Client: How does an antibody grip a largely helical surface where greasy side chains lie among charged ones, mostly acids? My target is a MafI family immunity protein, and my binder is an antibody Fv.

Target: MREGIKTFGARFAGRVNAEKLRFAIEYVDFGESGLAFETICDYIVEEDAPISEEEYRLAVEIFNDYGGKWGGFSIEHMKALIVKEGGSAL

Starting binder: VH: EVQLVQSGAEVKKPGASVKVSCKASGYTSTRAYVSWVRQAPGQRLEWMGYIFIRDGVIKYNEKFTGRVTITRDTSASTAYMELSSLRSEDTAVYYCARLNLEEEGGETVIREYWGQGTLVTVSS VL: DIQMTQSPSSLSASVGDRVTITCRASQDIHDELNWYQQKPGKAPKLLLYYASTLYSGVPSRFSGSGSGTDYTLTISSLQPEDFATYFCQQKFSDPSTFGGGTKVEIK

Modelled complex:
Amino acid sequence: MREGIKTFGARFAGRVNAEKLRFAIEYVDFGESGLAFETICDYIVEEDAPISEEEYRLAVEIFNDYGGKWGGFSIEHMKALIVKEGGSAL
Amino acid sequence: EVQLVQSGAEVKKPGASVKVSCKASGYTSTRAYVSWVRQAPGQRLEWMGYIFIRDGVIKYNEKFTGRVTITRDTSASTAYMELSSLRSEDTAVYYCARLNLEEEGGETVIREYWGQGTLVTVSS
Amino acid sequence: DIQMTQSPSSLSASVGDRVTITCRASQDIHDELNWYQQKPGKAPKLLLYYASTLYSGVPSRFSGSGSGTDYTLTISSLQPEDFATYFCQQKFSDPSTFGGGTKVEIK
């Protein structure tokens, strides 16, 4: 779970402000992984970072691992950030 | 040394609002968040929400049904918590707590600071 | 919400005693648990975070253990300044929640 949140966050290093992203990821090591995940998602939305369908699915998996308690508002908005090739569903 | 000083005790009637301030003094990094918790007499601590200092990202405990508003003024090094539509069961000591991420010897460490508490009494 | 159940609610002990306090979470909290000390009229003080990591400046007689749903704070040799109330807090799930506390009193 911890490593999954760090790996998830690290994917956005070129799309989200790197200092903000590092700041959020650091909380994982202090037992604040839900807060870290929510903050990463909030930054993705705030900065309008383009994301893949895989990245969206990863976010949903982490959200569900936390019982649907962290990141739900931002995950809903992340759907609009999915970048698609051609006539894919969505 | 970082110190958090909260605004003074308040007496309110039901239906009113209260705004508690939490001023940080000393060196204060923006790599921090401020939490608000309360403690009613003889009761456990109850988390109300937090705010990140640098960018103002906020999370609230939904228990308060939109009655809580947390803000900050970075130029004054002050965070605020406002609770509206007060009820007698909102009588409590309200605390701010600041968690800083600080560098020490090449490592990131946490430092946690608490305000002295603000008694809010809600009575008819 | 994750319910945190502390036991015992109070205990009496003498200086030098080993004291053990437990918190049980209603679901797995993946070690994301803090321990706090609180004296009357004072704000809480952080003792341990991440279940077992000692906070800076906290004496080594304090230790934390456990995993999953069951966590323990141990004071290996109680000192006069340790008579206080102790709380756990889970930080895994929103909202963050606290235990009911364990009051440690002089015997």

Consultant: It has to cover the greasy patches without burying charges that lack a partner. Every structure and outcome here is computed rather than measured, with effects judged by comparing modelled interfaces. H: marks the binder's heavy chain and L: its light chain, while target residues have no prefix. Numbering runs sequentially along each chain. Each round is compared with the baseline, the best design so far.

Client: Is H:D55W with H:L101E expected to increase affinity?

Consultant: No, a decrease is expected. In the baseline, H:D55 in CDR-H2 hydrogen-bonds to Y43, and H:L101 in CDR-H3 rests against F23, E26, Y27 and F30. The variant has no reliable pose to inspect. An acid beside those rings and E26 seems a poor match, but either mutation could be responsible.

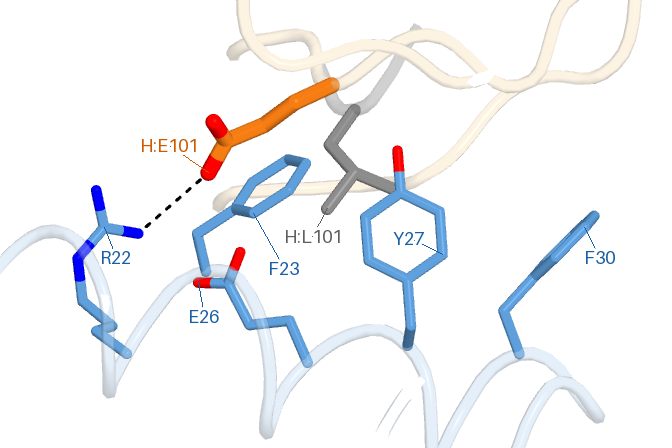
H:L101E near R22, F23, E26, Y27 and F30, with the old side chain gray, the new one orange and target residues blue. Only one of the repeated predictions is pictured each time, with dashes for its possible hydrogen bonds; the text goes by what most predictions agree on, which may be fewer bonds.

Client: I'm thinking about H:Y50W. Is it worth it?

Consultant: Probably not; binding is predicted to fall. H:Y50 in CDR-H2 leans on L35. The larger tryptophan may not fit, though its pose is too uncertain to tell.

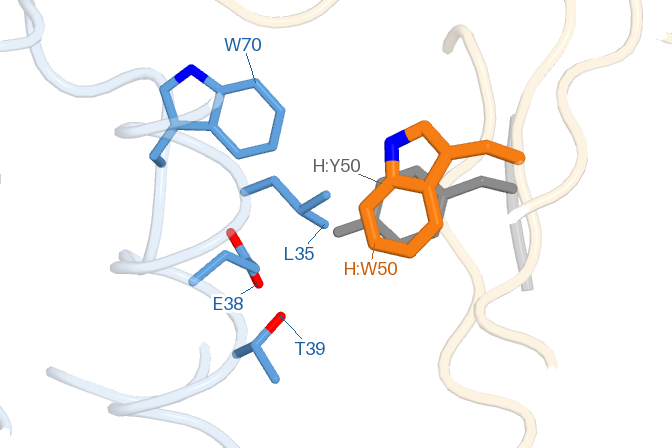
H:Y50W with L35, E38, T39 and W70.

Client: What is the expected affinity change for L:D94R?

Consultant: An increase, so this becomes the baseline. The CDR-L3 aspartate lies against K69 and W70. Arginine keeps the W70 contact and forms a salt bridge with E38. The benefit could come from that pairing, or simply from removing an acid near E38.

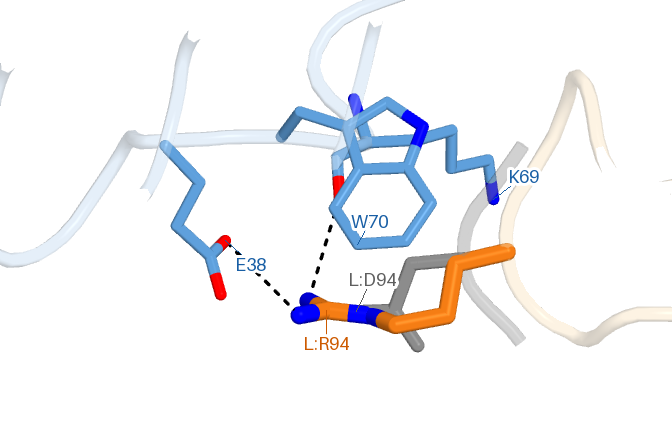
L:D94R with E38, K69 and W70.

Client: What's the verdict on H:Y33D?

Consultant: Neutral. Predicted binding is about the same, so the tyrosine stays. It reaches from CDR-H1 to Y27, E32 and L35, hydrogen-bonding to E32, whereas aspartate only hydrogen-bonds to Y27. The contacts don't explain why that loss costs so little.

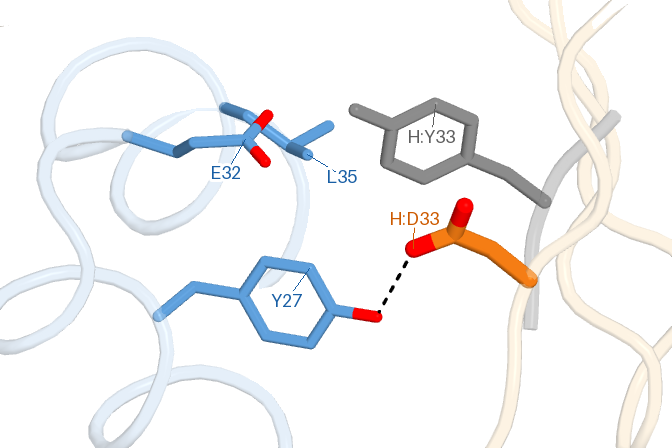
H:Y33D with Y27, E32 and L35.

Client: Does H:L101I bind more tightly than the baseline?

Consultant: No, about as tightly in the model, and we keep leucine. Isoleucine gives up F30 but still meets F23, E26 and Y27. Either greasy shape apparently suits this aromatic patch.

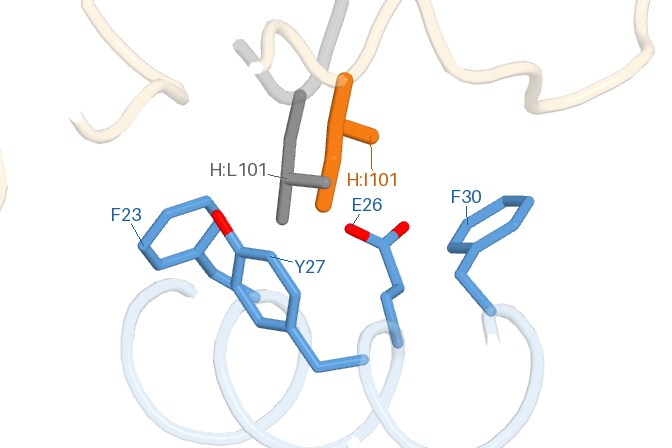
H:L101I with F23, E26, Y27 and F30.

Client: Is L:F92M expected to raise affinity?

Consultant: No, it is expected to lower it. The CDR-L3 phenylalanine touches both M1 and Y66. Methionine retains Y66 and the backbone hydrogen bond to W70 but loses M1, suggesting that a broad ring spans this spot better than a flexible chain.

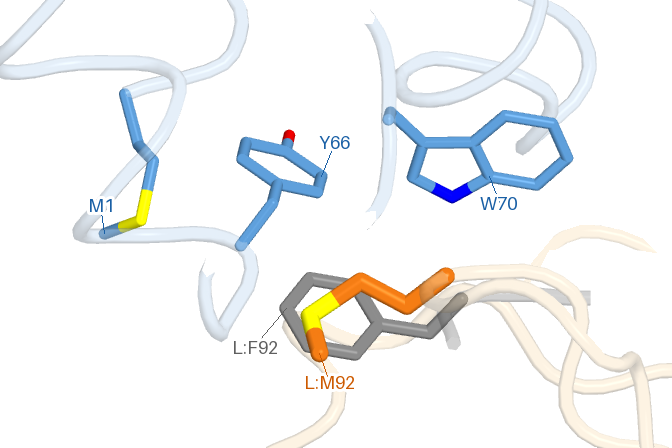
L:F92M with M1, Y66 and W70.

Client: Would H:R31Y with H:N100D be worthwhile?

Consultant: Probably, yes. A gain in binding is predicted, and both join the baseline. In CDR-H1, arginine touches F23 and pairs with E26; tyrosine trades that salt bridge for a wider footprint across E19, K20 and F23. H:E103 also gains contact with F23. Position H:100 has no lasting target contact either way, but it could act indirectly, so neither mutation gets sole credit.

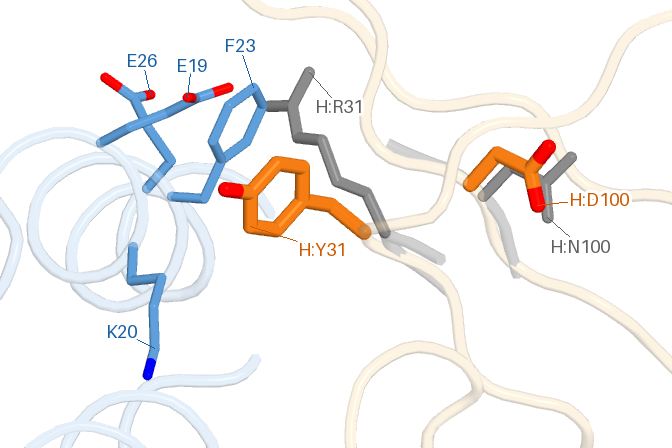
H:R31Y and H:N100D, with E19, K20, F23 and E26.

Client: What change is expected from H:E103W with L:Y50H?

Consultant: A large decrease, so neither is kept. H:E103 in CDR-H3 pairs with R22 and touches F23, while tryptophan only grazes R22. In CDR-L2, histidine keeps the tyrosine's hydrogen bond to R2 and contact with G31 but loses D29 and F30. The lost charge pair and the smaller ring could both contribute.

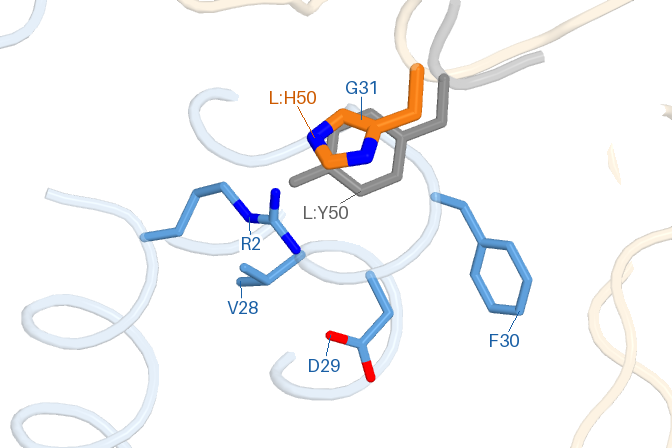
L:Y50H with R2, V28, D29, F30 and G31.

Client: And the verdict on H:L99I with L:Y50F?

Consultant: Favourable: predicted binding improves, and both carry forward. Phenylalanine loses the hydrogen bond to R2 but still covers R2, D29, F30 and G31, so coverage seems to matter more than the hydroxyl. In CDR-H3, leucine brushes Y27 and E32, and isoleucine only E32. Neither set of contacts clearly explains the gain.

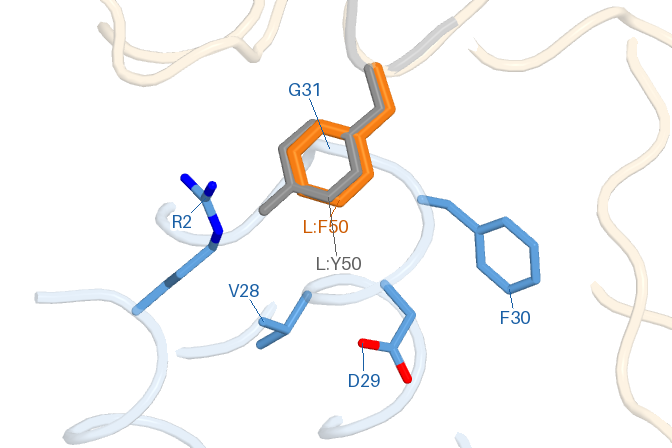
L:Y50F with R2, V28, D29, F30 and G31.

Client: Does H:Y31R with L:R94H bind more tightly than the baseline?

Consultant: No, far less tightly in the prediction, so we keep neither. Arginine at H:31 regains E26 but gives up K20 and the tyrosine's hydrogen bond to E19. Histidine at L:94 touches L35 and W70, but replaces the E38 salt bridge with a hydrogen bond and loses the bond to K69's backbone. H:E103 and H:T108 also lose their links to R22, so the damage may be spread out.

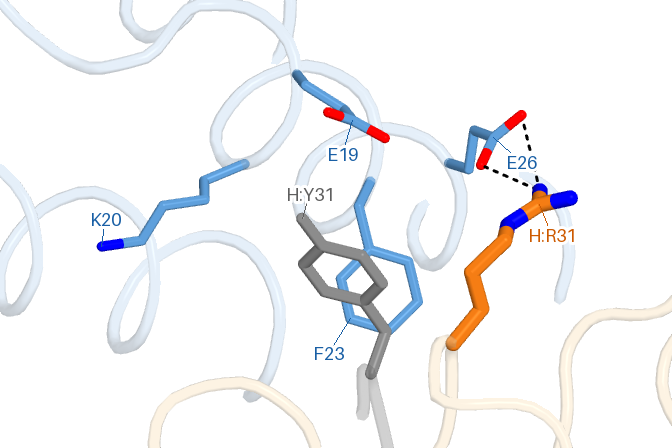
H:Y31R with E19, K20, F23 and E26.

Client: Is L:Y49K expected to improve affinity?

Consultant: No, a large drop is expected. This framework tyrosine lies against F30, whereas lysine finds no stable contact. The pose shifts, and H:Y31 loses E19 and K20. I infer that a ring against F30 helps seat the whole binder.

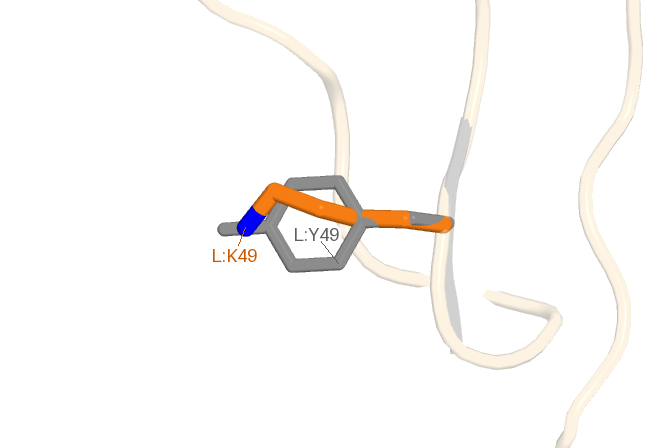
L:Y49K, with the old binder laid onto the new pose and no target residue near enough to draw.

Client: Is H:Y31R with H:Y33M worth trying?

Consultant: Probably not; binding is predicted to fall sharply, and the baseline stands. Arginine again exchanges E19 and K20 for E26. Methionine keeps L35 but loses Y27 and the E32 hydrogen bond. Since aspartate was tolerated at H:33, I suspect H:31 more, though this pair cannot settle it.

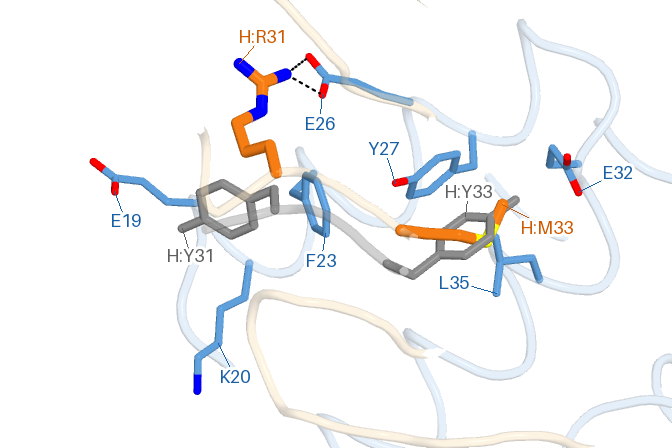
H:Y31R and H:Y33M with E19, K20, F23, E26, Y27, E32 and L35.

Client: What affinity change is expected for L:Y49F with L:R94Q?

Consultant: None to speak of, so neither is adopted. Phenylalanine still meets F30. Glutamine keeps W70 but loses the E38 salt bridge and the K69 backbone bond. Unless the mutations offset each other, neither the hydroxyl at L:49 nor the positive charge at L:94 is essential.

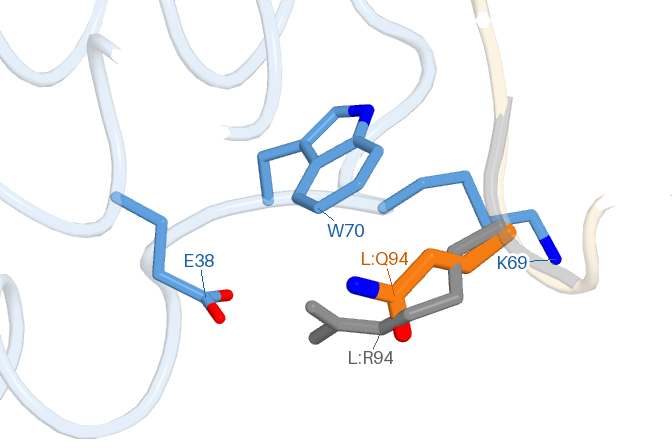
L:R94Q with E38, K69 and W70.

Client: What's the verdict on L:F92G with L:S93T?

Consultant: Unfavourable, with much weaker predicted binding, so both are dropped. Glycine preserves the backbone bond to W70 but leaves M1 and Y66 uncovered. Threonine, like serine, only skims K69 and W70. Given the methionine result, the missing ring is the likelier cause.

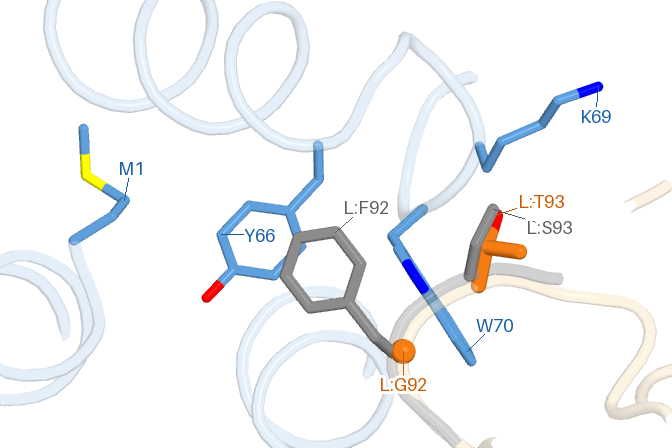
L:F92G and L:S93T with M1, Y66, K69 and W70.

Client: Does H:Y31R with L:H30Y bind more tightly than the baseline?

Consultant: No, it is modelled to bind less tightly. In CDR-L1, tyrosine reproduces the histidine's M1 contact and backbone bond to R2. Arginine at H:31 pairs with E26 but loses E19 and K20 and sits near the like-charged R22. Every round restoring it fares worse, which points toward tyrosine there, although a second mutation is always present.

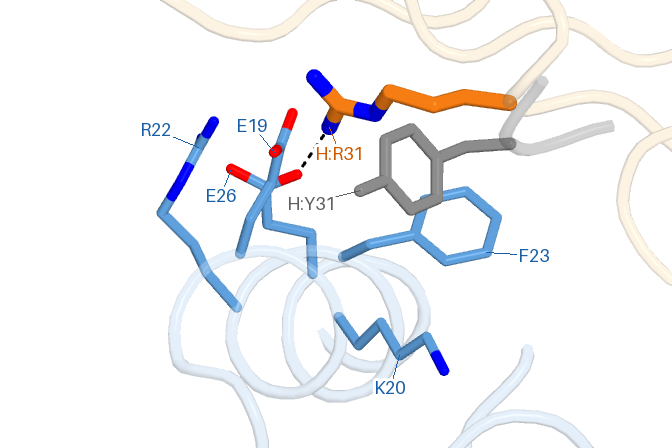
H:Y31R with E19, K20, R22, F23 and E26.

Client: Which design comes out best, and what does this target want?

Consultant: The best carries H:R31Y, H:L99I, H:N100D, L:Y50F and L:D94R. It has a confidently modelled interface and is predicted to bind far better than the start.

Final binder: VH: EVQLVQSGAEVKKPGASVKVSCKASGYTSTYAYVSWVRQAPGQRLEWMGYIFIRDGVIKYNEKFTGRVTITRDTSASTAYMELSSLRSEDTAVYYCARIDLEEEGGETVIREYWGQGTLVTVSS VL: DIQMTQSPSSLSASVGDRVTITCRASQDIHDELNWYQQKPGKAPKLLLYFASTLYSGVPSRFSGSGSGTDYTLTISSLQPEDFATYFCQQKFSRPSTFGGGTKVEIK

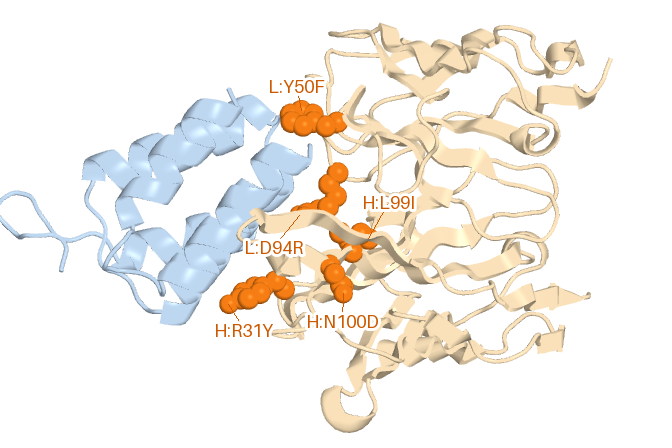
The whole final complex, with the target pale blue, the binder pale orange and side chains that differ from the start as orange spheres.

Consultant: The predictions favour aromatic rings at the main contacts: phenylalanine at L:92 across M1 and Y66, tyrosine or phenylalanine at L:49 against F30, and tyrosine at H:50 against L35. Paired mutations also support tyrosine at H:31 along E19, K20 and F23, and phenylalanine at L:50 over R2 and D29 through G31. Leucine or isoleucine suits H:101 beside F23 and Y27.

Among the polar contacts, they favour arginine, or possibly glutamine, over aspartate at L:94 near E38, and more tentatively keeping H:E103 opposite R22. They argue against lysine at L:49, tryptophan at H:50, giving up the ring at L:92, and probably an acid at H:101 or arginine at H:31. On this surface, an extra salt bridge does not appear to be worth losing a well-placed ring.